User: The target is the cellobiose phosphotransferase system IIB component from Bacillota.

Target sequence: MLKIVICCGAGMSSSFLAQRLQREVEKRGLQDEINVDFYPLEAAGVANAKEKLENYDVAMCCPHLKIEVNQISKMFPDLKCALYIMPPKMYGTLYFDEVIQDAKDVKEAFDKTHMIPFHFPGEENPLMIRRCEAYRNRHQHKYD

Starting minibinder: QNFDDDFVVEDVDYEAEKKGGKYIGTVIRRAPASVFQNPFDRQVVIDMAKDIAKAVIYSEAGNGYINFGNFEPVIEQISDEILRVSLIEQ

Predicted starting complex, target first:
Amino acid sequence: MLKIVICCGAGMSSSFLAQRLQREVEKRGLQDEINVDFYPLEAAGVANAKEKLENYDVAMCCPHLKIEVNQISKMFPDLKCALYIMPPKMYGTLYFDEVIQDAKDVKEAFDKTHMIPFHFPGEENPLMIRRCEAYRNRHQHKYD
Amino acid sequence: QNFDDDFVVEDVDYEAEKKGGKYIGTVIRRAPASVFQNPFDRQVVIDMAKDIAKAVIYSEAGNGYINFGNFEPVIEQISDEILRVSLIEQ
Repeated sequence: MLKIVICCGAGMSSSFLAQRLQREVEKRGLQDEINVDFYPLEAAGVANAKEKLENYDVAMCCPHLKIEVNQISKMFPDLKCALYIMPPKMYGTLYFDEVIQDAKDVKEAFDKTHMIPFHFPGEENPLMIRRCEAYRNRHQHKYD
Repeated sequence: QNFDDDFVVEDVDYEAEKKGGKYIGTVIRRAPASVFQNPFDRQVVIDMAKDIAKAVIYSEAGNGYINFGNFEPVIEQISDEILRVSLIEQ
């Protein structure tokens, strides 16, 4: 079971995005393999983040939360959940296959490196990265 | 329904600039017209675009603190399939 938490703001749209992903998990019959939950990190603040986030394998964070992610990384350098800032284009398009593949690849690489916050090679500043594809598919132009 | 909800954004473009000491972040969202005709779906696209605008403003500012309470959102329906969302520092 891969446990994913979408970390975003407090708005109704943020929880809606996590619900859409979880509905797609269920429609594909993947509920024994993948769970997608929501955590309003911006509103909840960083002080409680470790206890909440360590229930999950990967936190897929909205790109405007770079400051909060960096604060969590400094406060909890031994955090057992991968912290991953989605490229803005990935966040904005939210293609199921690409988001889930990134989450899988992030978890696999995090278990080997324990890099906090996590980034793929060459993506040290995720806000400069302009892909909606998963990192492994970054050279494909499947989505225009 | 792509992704089974009709809520599919086909493209996202964004830029930020600093003009006269003030930041502007602009996001262009492209989606099927039915997305923008549904008020709930349209608001979700606007909220996501505001998040992206904040992100690219942070990228332009580097590690500086930004108080987004000082920004005014401007939402413009450019065509049936194109929405422009800007955050403009006042």

Advisor: The structures and binding effects here all come from computer prediction rather than measurement.

User: Binder Tyr14 lies against the target's Pro88, Lys89 and Arg130, with a backbone hydrogen bond to Arg130. What does Tyr14 to Gln do?

Advisor: It is predicted to diminish binding, so the starting design remains the template. Gln keeps only a contact with Arg130, and binder Asp11 loses its salt bridge to target Lys89. The broad ring probably covers this patch better than a slim amide.

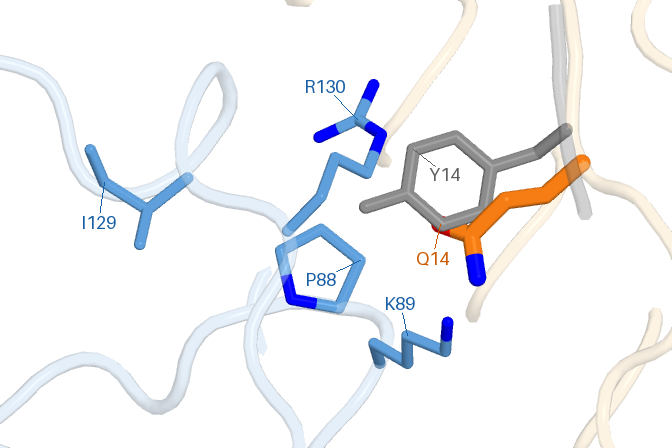
Tyr14 to Gln near target Pro88, Lys89 and Arg130, with the old side chain gray, the new one orange and target residues blue. These views use one predicted model apiece and draw its polar contacts as dashes; the text counts only contacts that most of the models share.

User: What about Phe3 to Leu? This loop residue touches target Arg20, Leu21, Glu24 and Phe96.

Advisor: The variant scores level with the template and is not kept. Leu meets target Phe16 instead, and binder Asp5 pairs with target Lys27, suggesting an adaptable loop.

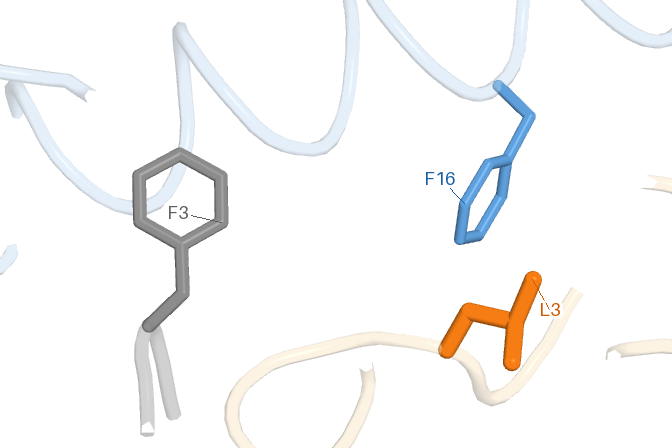
Phe3 to Leu near target Phe16, with the old binder laid onto the new pose.

User: Arg29, on the second strand, touches target Gly92 and hydrogen-bonds to its backbone. What happens with Arg29 to Tyr?

Advisor: Predicted binding gets a boost, making this the template. Tyr keeps both interactions, and binder Tyr14 gains a hydrogen bond to the backbone of target Lys89. A stiffer, uncharged side chain may serve the same purpose at less cost.

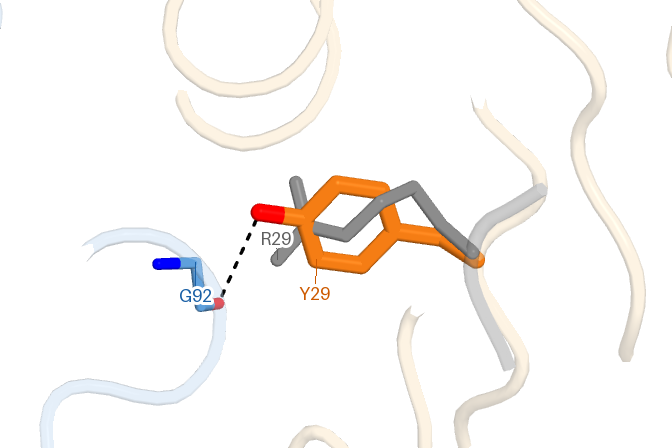
Arg29 to Tyr beside target Gly92.

User: Take Asn2 to Phe, Val44 to Pro and Ile52 to Thr together. Asn2 has no stable partner, while Val44 and Ile52, in the second helix, meet target Phe16 and Tyr91 respectively.

Advisor: This scores far below the template. Phe2 finds no partner, Pro44 still meets Phe16, and Thr52 only grazes target Pro88 and Tyr91. Proline may disturb the helix and threonine offers less nonpolar surface, but their effects cannot be separated.

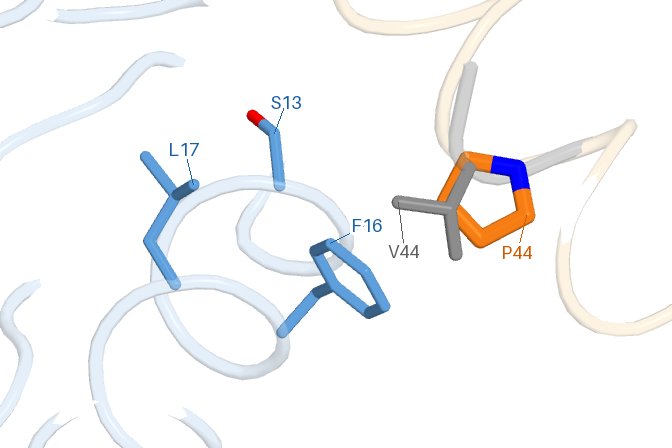
Val44 to Pro near target Ser13, Phe16 and Leu17.

User: How about Val56 to Ile with Ser59 to Ala? Val56 makes no lasting target contact, and Ser59 brushes target Asn125, Leu127 and Met128.

Advisor: The pair is predicted to boost binding and joins the template. Ala59 settles against Leu127 and Met128, binder Tyr58 and Gly62 reach target Lys66, and Ile56 has no steady partner. Alanine plausibly suits both the helix and its greasy neighbors, though either mutation could be responsible.

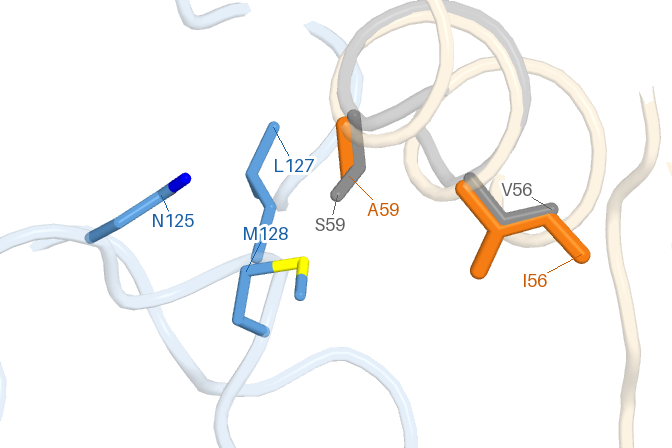
Ser59 to Ala and Val56 to Ile, with target Asn125, Leu127 and Met128.

User: And Tyr29 to Ile, where the tyrosine touches and hydrogen-bonds to target Gly92?

Advisor: That scores below the template. Ile loses touch with the target, and binder Val12 lets go of target Lys89. Position 29 seems to need the reach and hydrogen-bond donor that Arg and Tyr share.

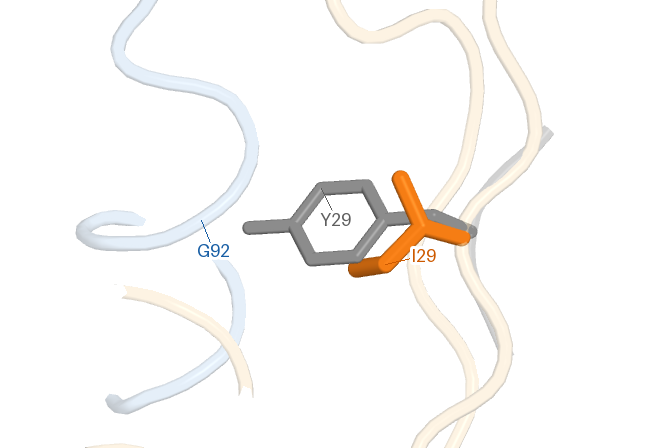
Tyr29 to Ile beside target Gly92.

User: In the template, Phe3 now rests on target Phe16, and Asp4 forms a salt bridge with target Arg23. What of Phe3 to Tyr plus Asp4 to Ser?

Advisor: Predicted binding is about unchanged, and the template stays. Tyr3 keeps the Phe16 contact while Ser4 has no partner, so the salt bridge appears dispensable.

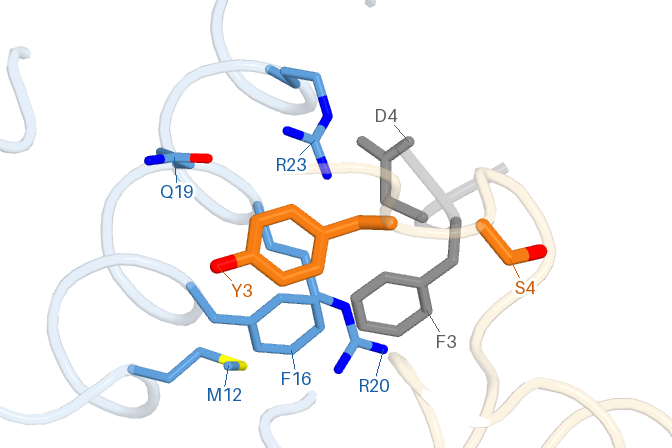
Phe3 to Tyr and Asp4 to Ser near target Phe16, Arg20 and Arg23.

User: Suppose Phe3 to Tyr and Asp4 to Ser come with Glu10 to Lys. Glu10 just skims target Tyr95.

Advisor: This scores alongside the template and is set aside. Tyr3 adds a hydrogen bond to target Gln19, and Lys10 skims Tyr95 as Glu did. Charge seems to matter little at so marginal a contact.

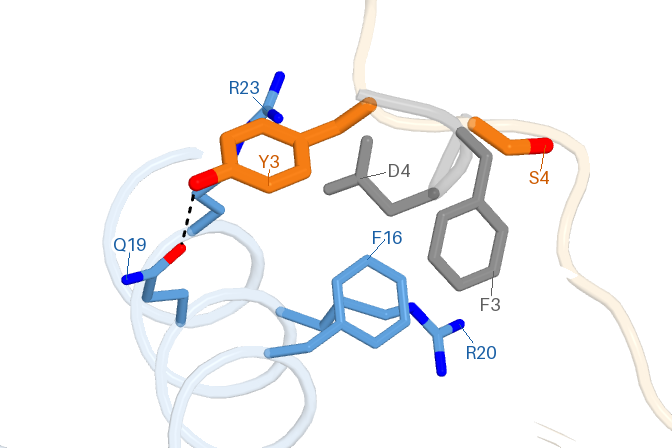
Phe3 to Tyr and Asp4 to Ser near target Phe16, Gln19 and Arg23.

User: What about Asp13 to Ile, Met48 to Leu and Ala59 to Glu? On the target, Asp13 pairs with Arg130, Met48 touches Leu17, Tyr91 and Gly92, and Ala59 meets Leu127 and Met128.

Advisor: Together they are predicted to diminish binding. Ile13 forfeits the salt bridge and Leu48 no longer reaches Gly92. Glu59 keeps its neighbors and hydrogen-bonds to target Asn125, but the binder's contacts with target Lys66 disappear. Any of these losses could contribute.

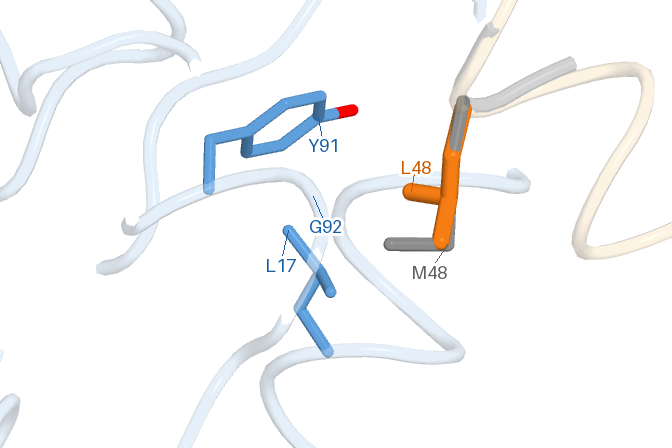
Met48 to Leu among target Leu17, Tyr91 and Gly92.

User: How do Phe3 to Val, Tyr29 to Ser and Val44 to Thr fare? The old residues touch target Phe16, Gly92 and Ser13, respectively.

Advisor: The variant falls below the template. Thr44 stays against Ser13, but Val3 and Ser29 both lose the target. Ser is probably too short to reach Gly92, echoing Ile, although the other mutations may share the cost.

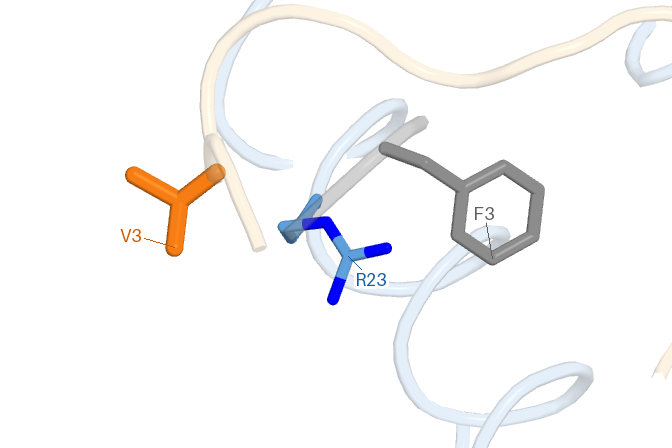
Phe3 to Val near target Arg23, with the old binder laid onto the new pose.

User: Asp4 pairs with target Arg23, and Ala55 sits against target Pro63. What comes of Asp4 to Glu with Ala55 to Asn?

Advisor: Predicted binding diminishes sharply. Glu4 hardly reaches Arg23, Asn55 hydrogen-bonds to the Pro63 backbone, and binder Val12 loses target Lys89. Since losing the Arg23 bridge was tolerated earlier, crowding at 55 is the likelier cause.

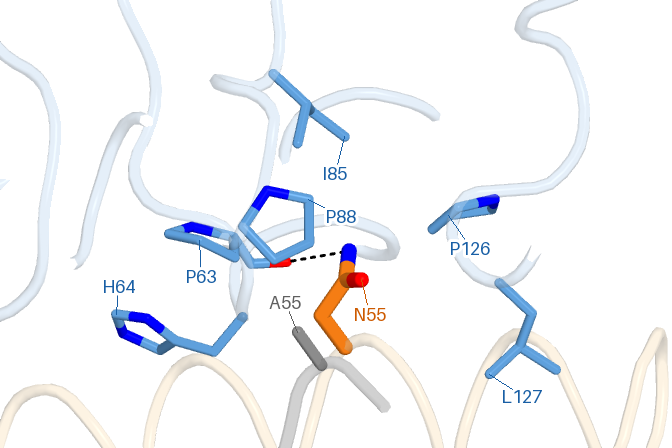
Ala55 to Asn near target Pro63, His64, Pro88 and Leu127.

User: Neither Gly25 nor Phe68 has a steady target contact. What do Gly25 to Ala and Phe68 to Ile do?

Advisor: They score about even with the template and are not adopted. A few contacts shift elsewhere, but neither new residue engages the target, which may explain the indifference.

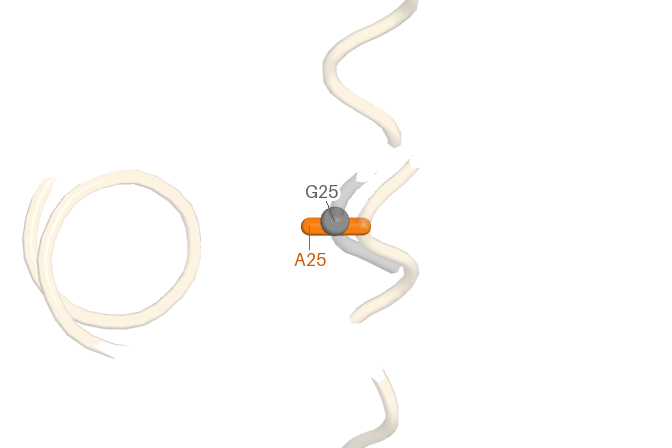
Gly25 to Ala, with no target residue close enough to draw.

User: Now combine Phe3 to Tyr and Asp4 to Ser, at target Phe16 and Arg23, with Asp41 to Leu. Asp41, in the second helix, has no stable target partner.

Advisor: This scores above the template and replaces it, with all three mutations carried forward. Leu41 joins Tyr3 against Phe16, Ser4 touches target Arg20, and binder Phe7 and Val44 gain target Leu17. The loop pair alone was neutral, which points to Leu41, probably because it extends the hydrophobic cover over Phe16.

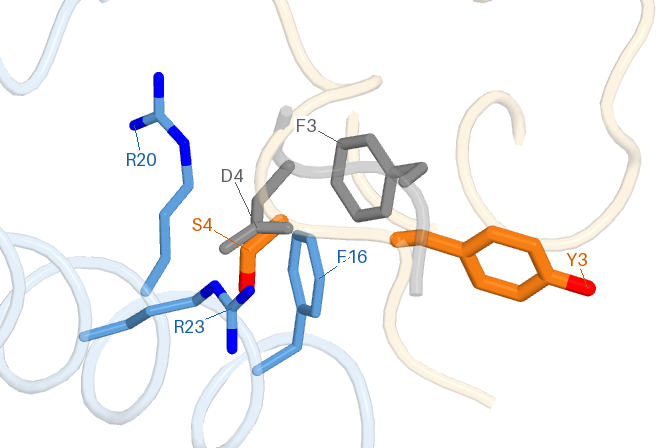
Asp4 to Ser and Phe3 to Tyr near target Phe16, Arg20 and Arg23.

User: What about Glu10 to Gln and Ile52 to Ala? Glu10 grazes target Tyr95, and Ile52 leans on target Tyr91.

Advisor: They are predicted to diminish binding. Gln10 still grazes Tyr95, Ala52 scarcely meets Tyr91, and binder Asp11 and Val12 lose their bonds to target Lys89. Position 10 tolerated Lys, so the missing bulk at 52 is the stronger suspect.

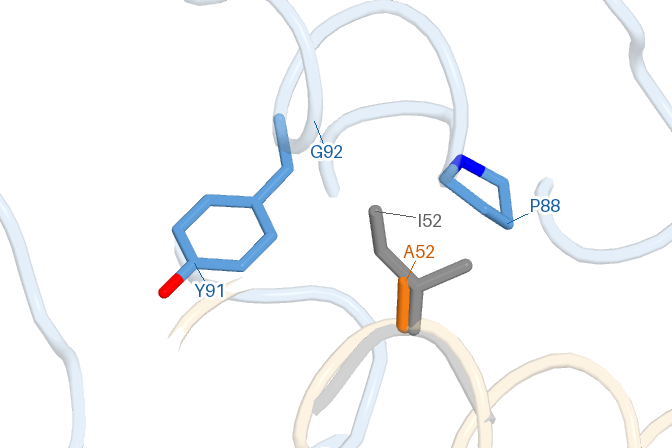
Ile52 to Ala near target Pro88, Tyr91 and Gly92.

User: Consider Ser4 to Phe, Gln43 to Asp and Lys54 to Arg. Ser4 touches target Arg20, Gln43 brushes target Ser13, and Lys54 lies along target His64.

Advisor: The variant scores on a par with the template, which stays. Phe4 spreads across target Phe16, Gln19, Arg20 and Arg23, while Asp43 still brushes Ser13. Arg54 adds a hydrogen bond to His64 and a salt bridge to target Glu42. The contacts do not explain the lack of gain.

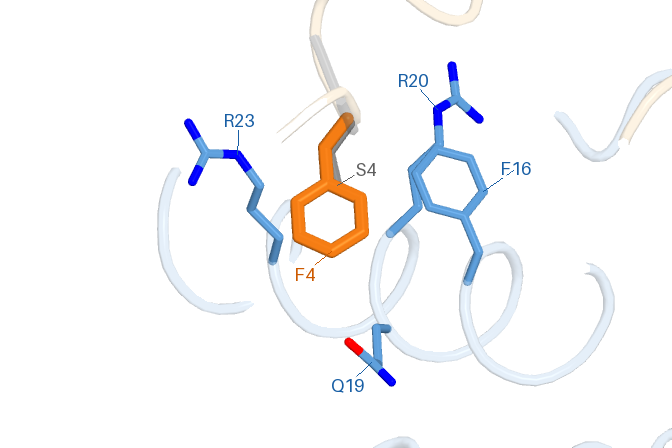
Ser4 to Phe near target Phe16, Gln19, Arg20 and Arg23.

User: And Asp5 to Gln, Val12 to Asn and Tyr58 to Ser? On the target, Asp5 pairs with Lys27, Val12 touches Gly92 and bonds through its backbone to Lys89, and Tyr58 meets Ile67.

Advisor: That lands far below the template. Gln5 and Ser58 lose their partners, while Asn12 keeps the Lys89 bond and trades its packing against Gly92 for a hydrogen bond. Losing a salt bridge and nonpolar contacts at once may account for the drop.

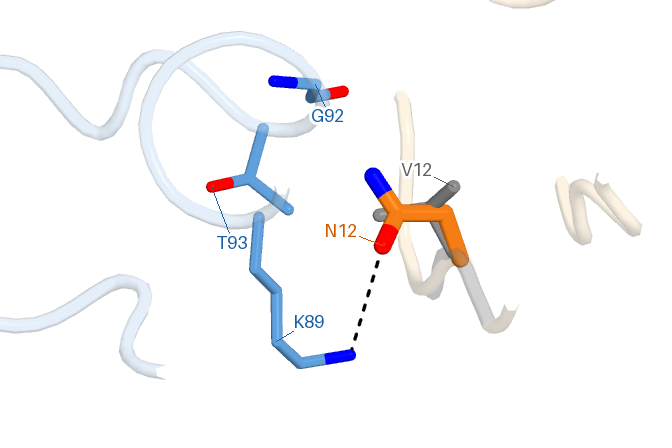
Val12 to Asn near target Lys89, Gly92 and Thr93.

User: What happens with Asp13 to Glu, Ala55 to Leu and Tyr58 to Phe? Their present target partners are Arg130, Pro63 and Ile67, respectively.

Advisor: Binding is predicted to diminish greatly. Glu13 bridges target Lys89 and Arg130, Leu55 presses against Pro63, Lys66, Pro88 and Pro126, and Phe58 adds Lys66. However, binder Tyr3, Ser4 and Phe7 all shed contacts. As with Asn, a larger residue at 55 may lever the binder out of position, though it is not tested alone.

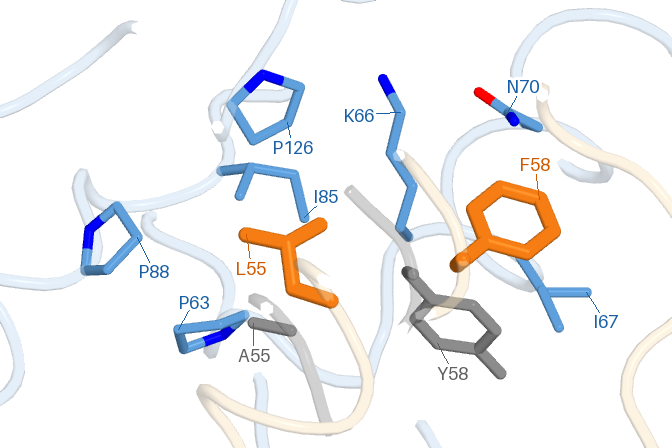
Ala55 to Leu and Tyr58 to Phe near target Pro63, Lys66, Ile67 and Pro88.

User: What does Tyr58 to Val do by itself, given that the ring touches target Ile67?

Advisor: It scores much like the template and is not kept. Val meets target Leu127 instead, so a nonpolar side chain seems sufficient here without a ring.

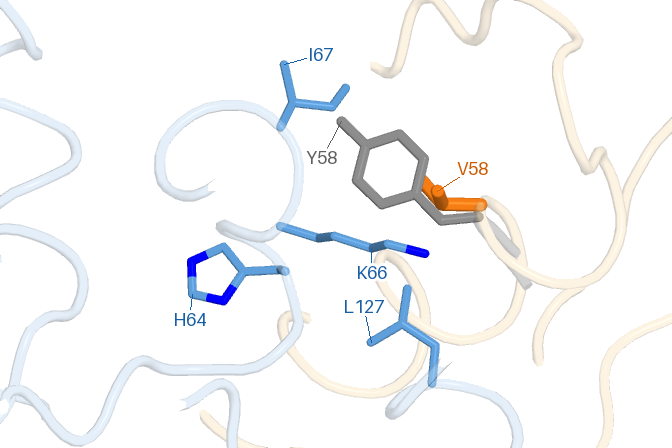
Tyr58 to Val near target Ile67 and Leu127.

User: How about Asp51 to Asn, Ile52 to Lys and Gly62 to Phe? Asp51 touches target His64 and hydrogen-bonds to target Tyr91, Ile52 also meets Tyr91, and Gly62 skims target Lys66.

Advisor: This scores far below the template. The binder's placement is too uncertain for new contacts to be read. Putting a charge at nonpolar position 52 while altering Tyr91's hydrogen-bond partner could disrupt the center of the interface, but that is conjecture.

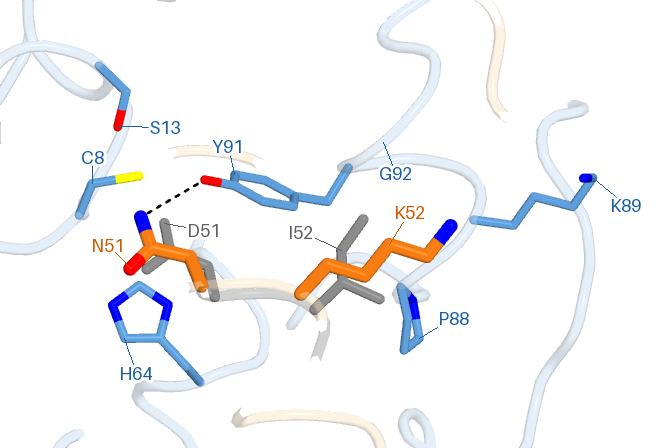
Asp51 to Asn and Ile52 to Lys near target His64, Pro88 and Tyr91.

User: Which design comes out best?

Advisor: The one carrying Phe3 to Tyr, Asp4 to Ser, Arg29 to Tyr, Asp41 to Leu, Val56 to Ile and Ser59 to Ala. It scores far above the start, with a confidently predicted interface in which Ile56 also touches target Pro88.

Final sequence: QNYSDDFVVEDVDYEAEKKGGKYIGTVIYRAPASVFQNPFLRQVVIDMAKDIAKAIIYAEAGNGYINFGNFEPVIEQISDEILRVSLIEQ

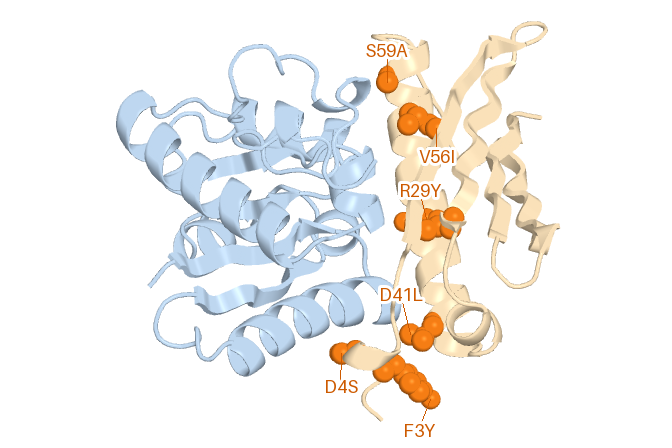
The final complex, with the target pale blue, the binder pale orange and side chains that differ from the start as orange spheres.

User: What does this target want from a binder?

Advisor: The predictions favor hydrophobic cover for target Phe16, Leu17 and Tyr91, supplied by binder Phe7, Phe40, Leu41, Val44, Met48 and Ile52, with Asp51 hydrogen-bonding to Tyr91. They favor an aromatic ring at binder position 14 against target Pro88, Lys89 and Arg130, and a long donor at 29, best Tyr among those tried, for the backbone of target Gly92. Binder Asp11 and Asp13 complement the nearby positive charges, and small alanines at 55 and 59 fit against target Pro63 and Leu127. Binder positions 3, 4 and 10 are more forgiving, and 58 accepts Val.

The predictions argue against Gln at 14 and short side chains at 29. On weaker evidence, from combined mutations, they also disfavor enlarging Ala55, placing small or polar residues at 52, and putting proline in the binding helix.